Researcher: The target is an ACT domain-containing protein from Kordiimonadales, possibly just one domain of it, and the binder is a 117-residue nanobody.

Target: MVFTSNTRARFSVQAEYEPSTLARILEIFNVKGVPCDSLMARMSQDGQQYIQLDTHDVADDTATNLANKMRQIVSVRSVRSEILVCLPKAS

Starting nanobody: QVQLQESGGGLVQPGGSLRLSCAASGFTLSDYFLRWYRQAPGEEREFVAFINPSGTVINYADSVKGRFTISRDNGKNTLYLQMNSLKPEDTAVYFCVARRAYRDPSWGQGTQVTVSS

Modelled complex:
Amino acid sequence: MVFTSNTRARFSVQAEYEPSTLARILEIFNVKGVPCDSLMARMSQDGQQYIQLDTHDVADDTATNLANKMRQIVSVRSVRSEILVCLPKAS
Amino acid sequence: QVQLQESGGGLVQPGGSLRLSCAASGFTLSDYFLRWYRQAPGEEREFVAFINPSGTVINYADSVKGRFTISRDNGKNTLYLQMNSLKPEDTAVYFCVARRAYRDPSWGQGTQVTVSS
Repeated sequence: MVFTSNTRARFSVQAEYEPSTLARILEIFNVKGVPCDSLMARMSQDGQQYIQLDTHDVADDTATNLANKMRQIVSVRSVRSEILVCLPKAS
Repeated sequence: QVQLQESGGGLVQPGGSLRLSCAASGFTLSDYFLRWYRQAPGEEREFVAFINPSGTVINYADSVKGRFTISRDNGKNTLYLQMNSLKPEDTAVYFCVARRAYRDPSWGQGTQVTVSS
């Protein structure tokens, strides 16, 4: 049995503000069949957009491919992916 | 070579107006995210205004809202800043900035705006 905690991937995206960016990101995840567990997006006054998207049970090569696809979006300045591990331990 | 050239700066009295221009050479601005920044002596660079490629998204710093208007003319490959109701605190060097994703931004050399009685 796998641990009760799961390895999660978090994608942190910095982009120029453009209305289509969120839709293009979600389309990338949809095409790959990767679930979006949570999404947060904020815009700063200076026209930058910050997007955080969490997934679960994503293999490392899939996470790399998703990040690379997001980097191809014209408005996207950077993408960082990180593994969030929360392993519960018997007390 | 990609170059941005600001013009239209100068000395103006409080309450006056100026129109800054930023002309691009060596590339076409139509796909670029464009900004104006300003920097007063001894201060950090401050955001002034933003416009996306299609001109459908425009943002301003709170300190200039209602007084400044950013615009672009893709046919003339030029970015503009119309500055009205100028105040002494608007005194600064004004820079235009052009950026596409993953590329380093291109900066103009700046034009001095001085608001003084």

Where is the site?

Modeller: It spans target Glu16 to Pro19, Met43 to Gln48 and Val74 to Arg77, a mix of strands and loops. Numbering is sequential along each chain, not an antibody scheme. All structures and outcomes here come from computational prediction rather than measurement. Each candidate is compared with the reference, the best design so far.

Researcher: What do R99D and A101Q do to the starting nanobody?

Modeller: The candidate ranks far worse. In CDR3, binder Arg99 lies against target Arg77 despite their like charges, and binder Ala101 rests on target Ser75 and Val76. An aspartate might seem a natural partner for that arginine, but the pair yields no reliable pose, and neither substitution can be singled out.

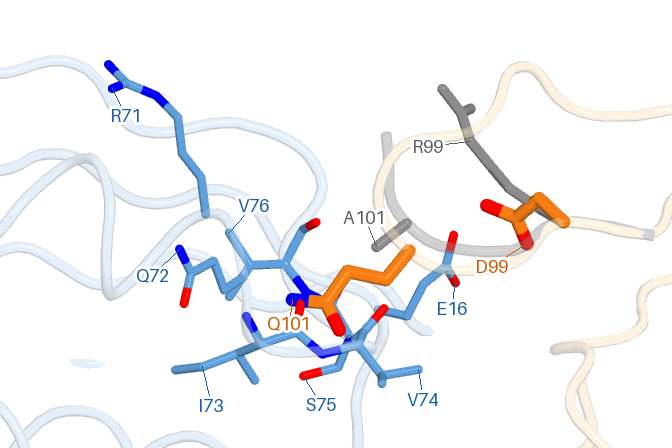
R99D and A101Q overlaid on the reference pose near target Glu16, Ser75 and Val76, with old side chains gray, new ones orange and target residues blue. Here and below, any dashes link polar atoms that lie close in one sampled model; the discussion ignores those that don't recur across predictions.

Researcher: What about R35K, N52S and A101P?

Modeller: These rank far worse. Binder Arg35, in CDR1, forms a salt bridge with target Glu16 and hydrogen bonds to the backbone of target Asp46 and Gly47. Binder Asn52, in CDR2, hydrogen bonds to target Glu18. Lysine has fewer donors, serine less reach and proline less freedom, and any of these might explain the uncertain placement.

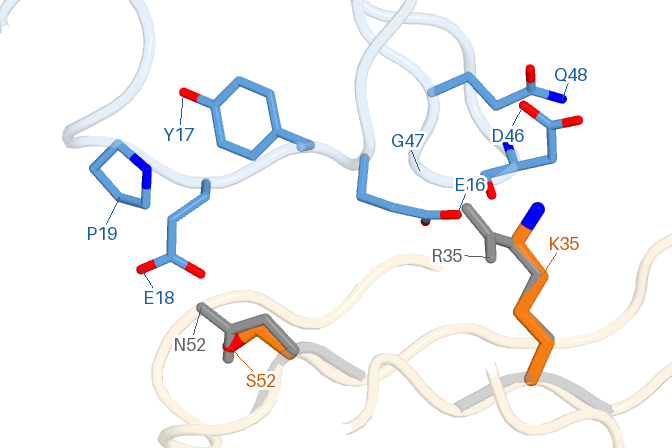
R35K and N52S overlaid on the reference pose near target Glu16, Glu18 and Asp46.

Researcher: And R99Q with R103G?

Modeller: That ranks worse. Glutamine removes the like charge beside target Arg77, while binder Arg103 has no lasting contact to lose. With the binding position now unclear, the contacts offer no explanation.

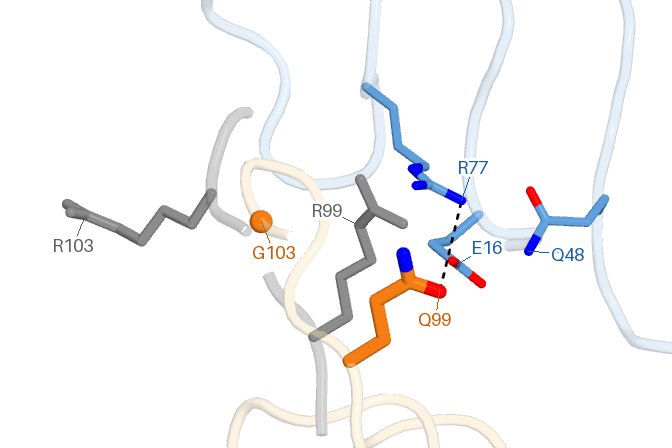
R99Q and R103G with target Glu16, Gln48 and Arg77.

Researcher: How do N52F and N59Q fare?

Modeller: Far worse than the reference. These CDR2 asparagines hydrogen bond to target Glu18 and the target Gln45 backbone, respectively. Phenylalanine cannot make the first bond and glutamine may overreach the second, though no dependable pose shows what happens.

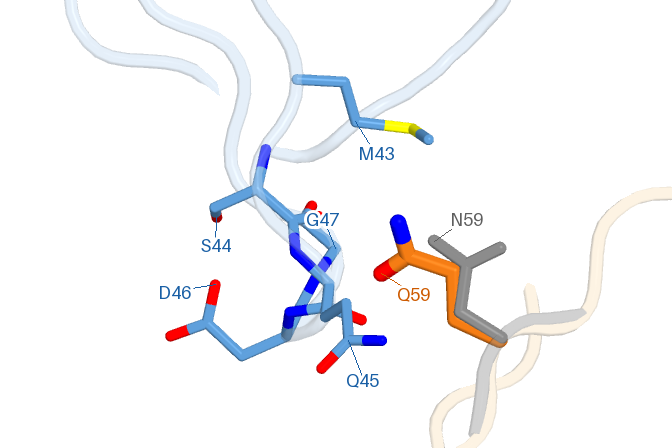
N59Q overlaid on the reference pose near target Met43 and Gln45.

Researcher: What happens with F50Y and N52K?

Modeller: The pair ranks far worse. Binder Phe50, in CDR2, sits against target Tyr17 and Gly47. Lysine at binder position 52 could in principle pair with target Glu18, but the complex is left unresolved. The added hydroxyl or the longer chain may fit poorly.

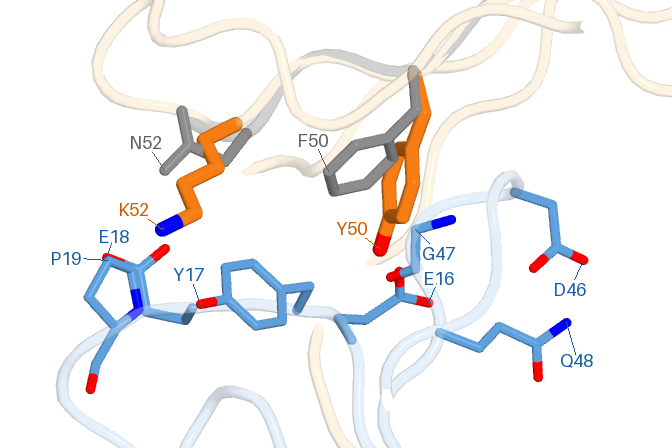
F50Y and N52K overlaid on the reference pose near target Tyr17, Glu18 and Gly47.

Researcher: And F33Y alone?

Modeller: It ranks far worse. Binder Phe33, in CDR1, lies across target Glu16, Glu18 and Ser75. In this background, one extra hydroxyl is enough to lose a credible pose, for reasons the contacts don't reveal.

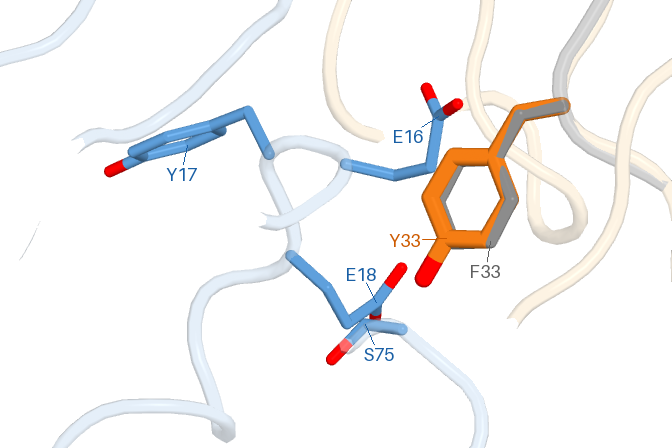
F33Y overlaid on the reference pose near target Glu16, Glu18 and Ser75.

Researcher: What does N59L do?

Modeller: It ranks better and becomes the reference. The binder gives up its hydrogen bond to the target Gln45 backbone, and the leucine settles against target Met43. Covering a nonpolar methionine is probably worth more here than a polar bond that water can replace.

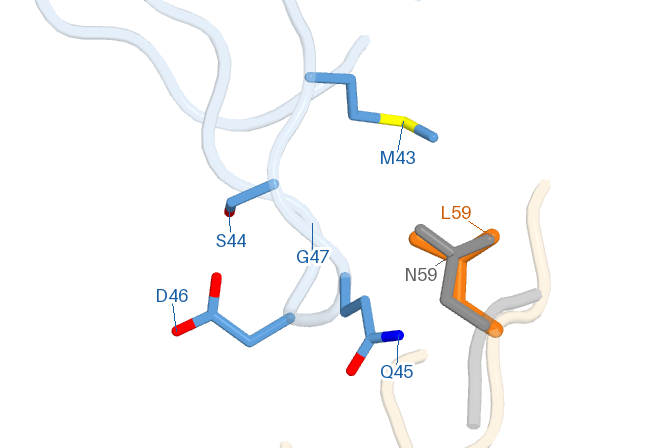
N59L with target Met43, Gln45 and Asp46.

Researcher: What about adding V57Y and Y102D?

Modeller: The result ranks better, so both carry forward. In CDR2, binder Tyr57 keeps the valine's contacts with target Tyr17 and Pro19 and also reaches target Met43. In CDR3, Asp102 makes no stable contact, whereas Tyr102 touches target Arg71, Arg77 and Ser78, hydrogen bonding to the first. Binder Ala101 gains target Arg77 and loses Val74. The ring's wider coverage is a plausible benefit, but this candidate cannot separate the substitutions.

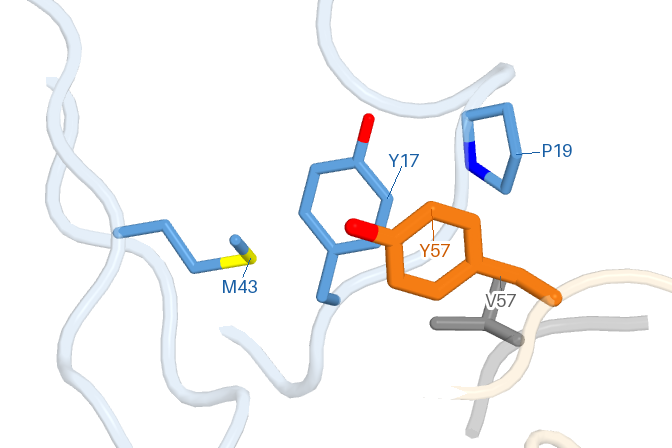
V57Y with target Tyr17, Pro19 and Met43.

Researcher: How about R35G and L59R?

Modeller: Together they rank far worse, and the nanobody has no convincing placement. Glycine removes the side chain linking target Glu16 to the Asp46 and Gly47 backbone. Arginine puts a charge where leucine lies against target Met43 and Asp46. Either could be costly.

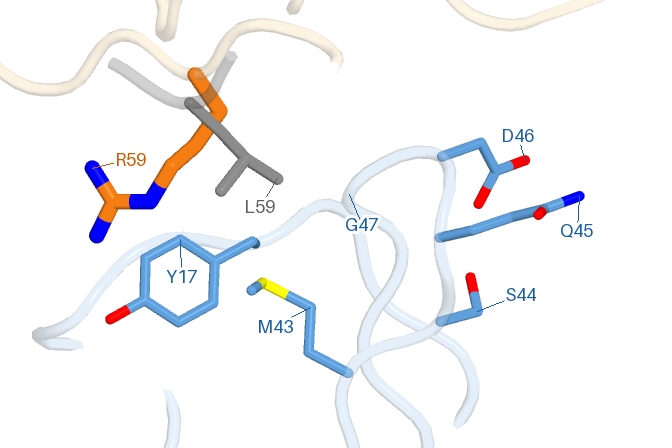
L59R with target Met43, Gln45 and Asp46.

Researcher: What comes of F33Y, T56S and R103G?

Modeller: This combination ranks better and is the new reference. Binder Tyr33 still lies against target Glu16 and Glu18, and now hydrogen bonds to Glu18, although contact with target Ser75 goes. Binder position 56, in CDR2, stays clear of the target, and Gly103 just grazes target Arg77. Binder Phe50 loosens from target Tyr17 and Gly47, and binder Arg99 loses a salt bridge to target Glu16 seen in the preceding reference. A hydroxyl suits a carboxylate, but F33Y alone ranks far worse in the starting nanobody, so its value seems to depend on the other substitutions.

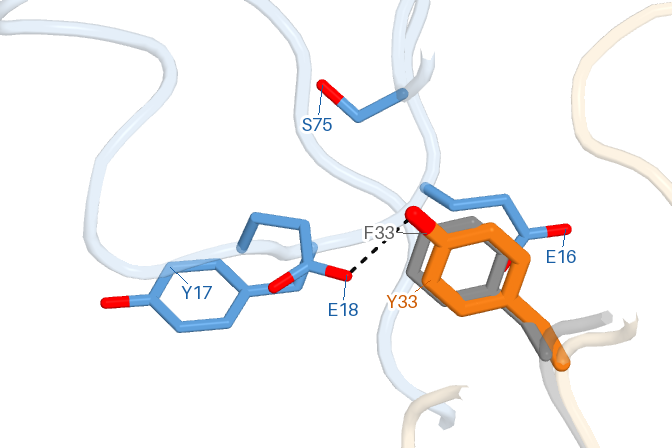
F33Y with target Glu16, Glu18 and Ser75.

Researcher: And Y33W, F50I and Y57F?

Modeller: They rank far worse, without a trustworthy pose. Tryptophan replaces the binder tyrosine bonded to target Glu18, isoleucine replaces a ring that only brushes the target, and phenylalanine removes the hydroxyl from the ring over target Tyr17 and Pro19. Their separate effects are unknown.

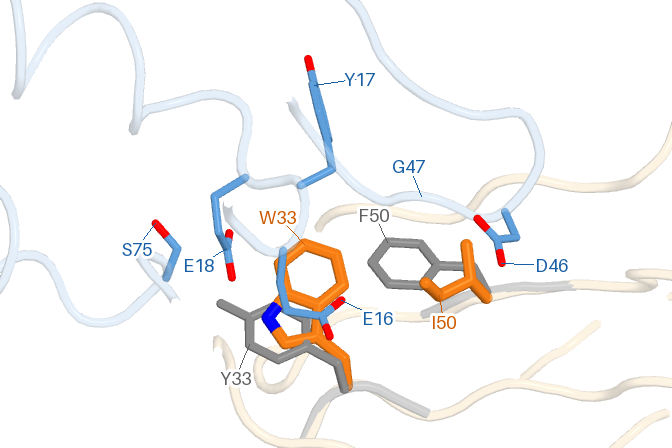
Y33W and F50I overlaid on the reference pose near target Glu16, Tyr17 and Glu18.

Researcher: What does Y57V do by itself?

Modeller: Restoring valine ranks far worse and leaves the docking uncertain. This isolates binder Tyr57 as important in this reference, probably because a broad ring covers target Tyr17 and Pro19 more fully than a small branched side chain.

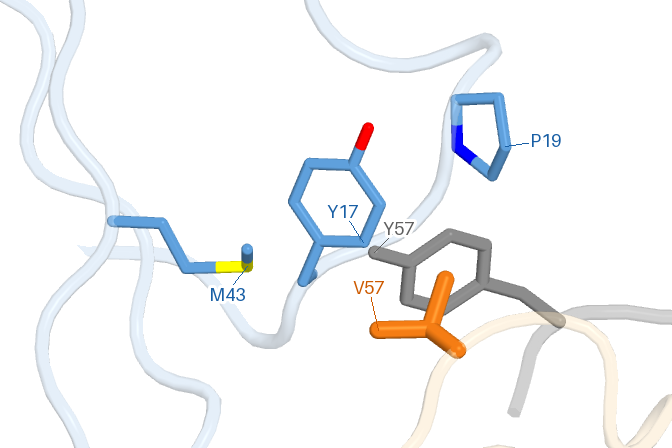
Y57V with target Tyr17, Pro19 and Met43.

Researcher: And R99Q by itself?

Modeller: Far worse is where it ranks, with no settled pose. Binder Arg99 therefore seems useful despite the like charge on target Arg77. Arginines can stack their flat ends, and nearby target Glu16 may offset the repulsion.

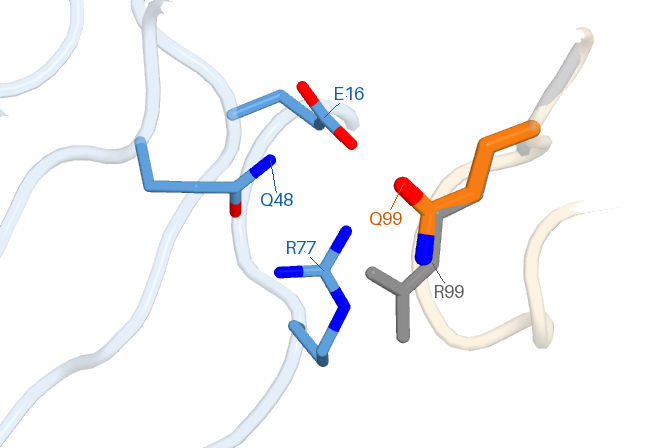
R99Q overlaid on the reference pose near target Glu16, Gln48 and Arg77.

Researcher: What about Y33W with Y57N?

Modeller: This candidate ranks far worse, and its orientation is unclear. Tryptophan may be too bulky beside target Glu16 and Glu18, while asparagine offers little nonpolar surface to target Tyr17 and Pro19. The cost cannot be divided between them.

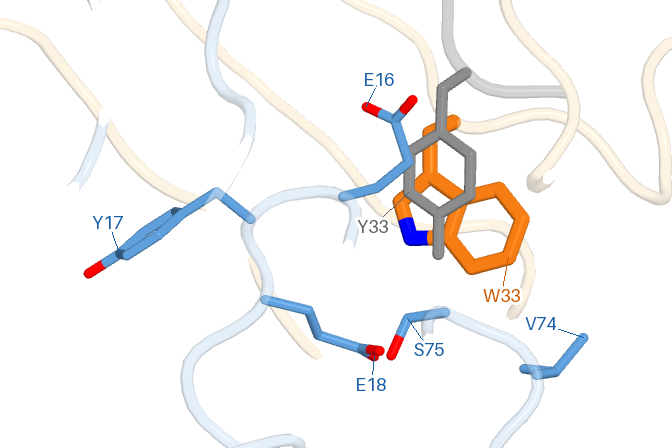
Y33W with target Glu16, Glu18 and Ser75.

Researcher: How does R35T fare?

Modeller: It ranks far worse. No reliable complex emerges, presumably because threonine is too short and lacks the charge to bridge target Glu16 and the backbone of Asp46 and Gly47 as binder Arg35 does.

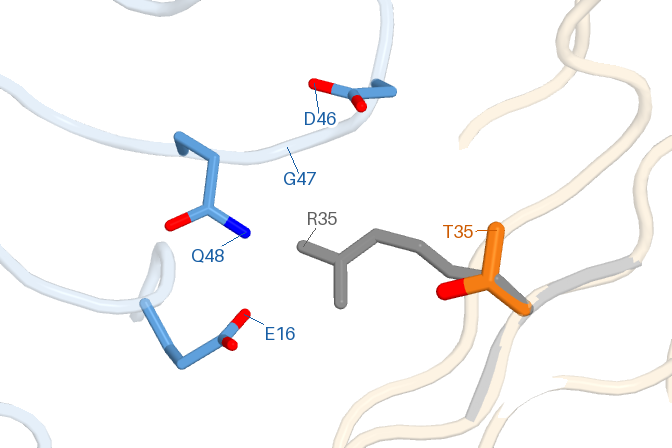
R35T overlaid on the reference pose near target Glu16, Asp46 and Gly47.

Researcher: What happens with Y33F, Y57V and G103R?

Modeller: These reversions rank worse. Binder Phe33 touches target Glu16 and Glu18 without the hydrogen bond, Val57 still meets target Tyr17 and Pro19, and Arg103 finds no regular partner. Binder Asn52 stops packing against target Glu18, as does binder Leu59 against target Asp46. Contacts returning at binder Phe50, Arg99 and Ala101 apparently don't compensate. A pose survives here, unlike with Y57V alone, suggesting that these positions influence one another.

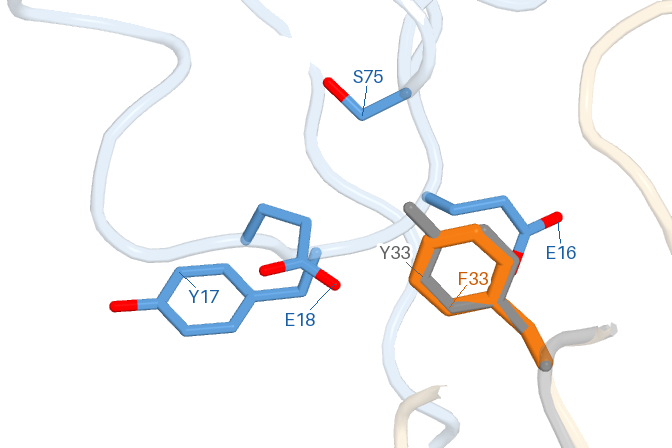
Y33F with target Glu16, Glu18 and Ser75.

Researcher: And Y33F, R35K and F50Y?

Modeller: The trio ranks far worse. Binder Phe33 loses the hydrogen bond to target Glu18 but reaches target Val74 and Ser75. Binder Lys35 keeps the bonds to target Glu16 and Asp46 but misses Gly47, and binder Tyr50 bonds to the target Tyr17 backbone. Binder Arg99 and Ala101 gain contacts, while Leu59 leaves target Met43. The losses may outweigh the gains, though no single substitution can be blamed.

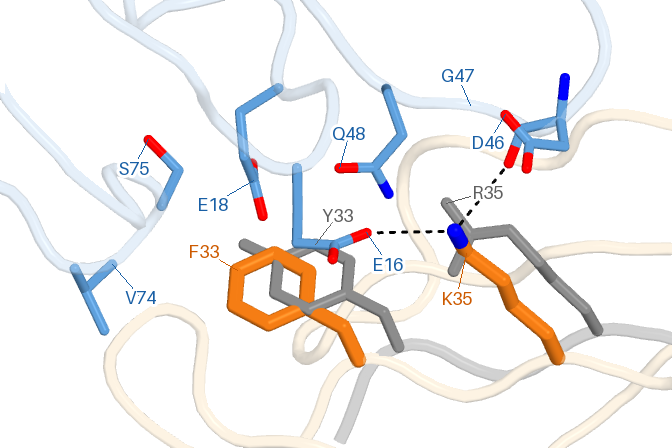
Y33F and R35K with target Glu16, Glu18, Asp46 and Gly47.

Researcher: What about Y33K?

Modeller: It ranks far worse, with no clear pose. Lysine complements the charge of target Glu16 and Glu18, but probably cannot replace the flat ring that binder Tyr33 lays against them.

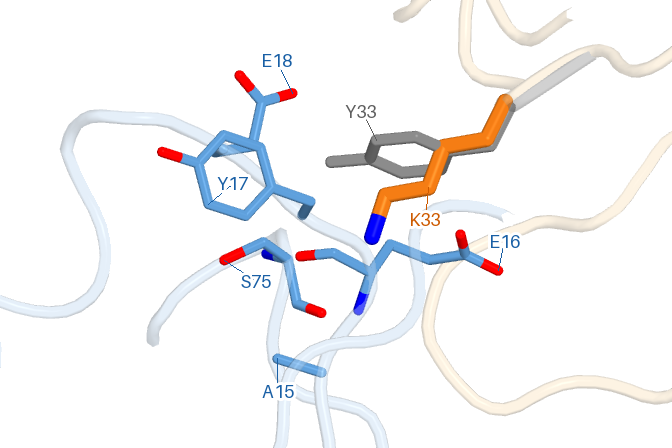
Y33K overlaid on the reference pose near target Glu16, Glu18 and Ser75.

Researcher: Which design comes out best overall?

Modeller: The one carrying F33Y, T56S, V57Y, N59L, Y102D and R103G. It ranks far better than the start, with moderate confidence in its predicted interface.

Final nanobody: QVQLQESGGGLVQPGGSLRLSCAASGFTLSDYYLRWYRQAPGEEREFVAFINPSGSYILYADSVKGRFTISRDNGKNTLYLQMNSLKPEDTAVYFCVARRADGDPSWGQGTQVTVSS

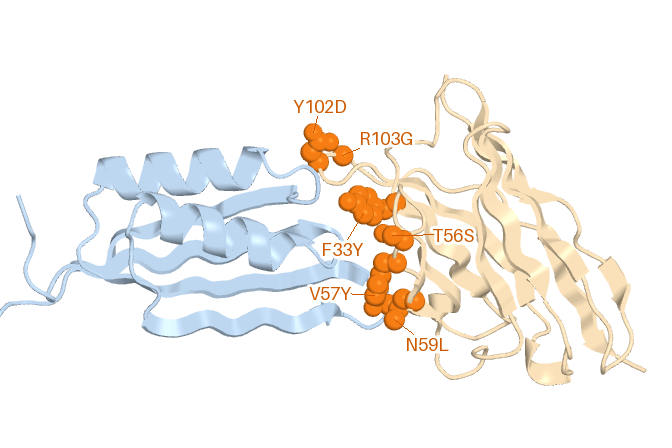
The final complex, with the target pale blue, the binder pale orange and side chains that differ from the start shown as orange spheres.

Researcher: So what does this target want from a binder?

Modeller: The predictions favor a polar network around its glutamates. Binder Arg35 links target Glu16 to the Asp46 and Gly47 backbone, while binder Asn52 and, in this background, Tyr33 hydrogen bond to target Glu18. Beside that, they favor a ring at binder position 57 over target Tyr17 and Pro19, and leucine at 59 against target Met43. Binder Arg99 and the small Ala101 meet target Arg77, and framework Tyr37 and Phe47 contact target Asp46, though these last two are untested.

The predictions argue against shortening binder Arg35, shrinking Tyr57, or swapping Arg99 for glutamine or Tyr33 for lysine. Tryptophan at 33 and replacements at 50, 52 and 101 also fare poorly, but only in combinations. Above all, they caution against choosing by charge alone, or assuming that a substitution behaves alike in every background.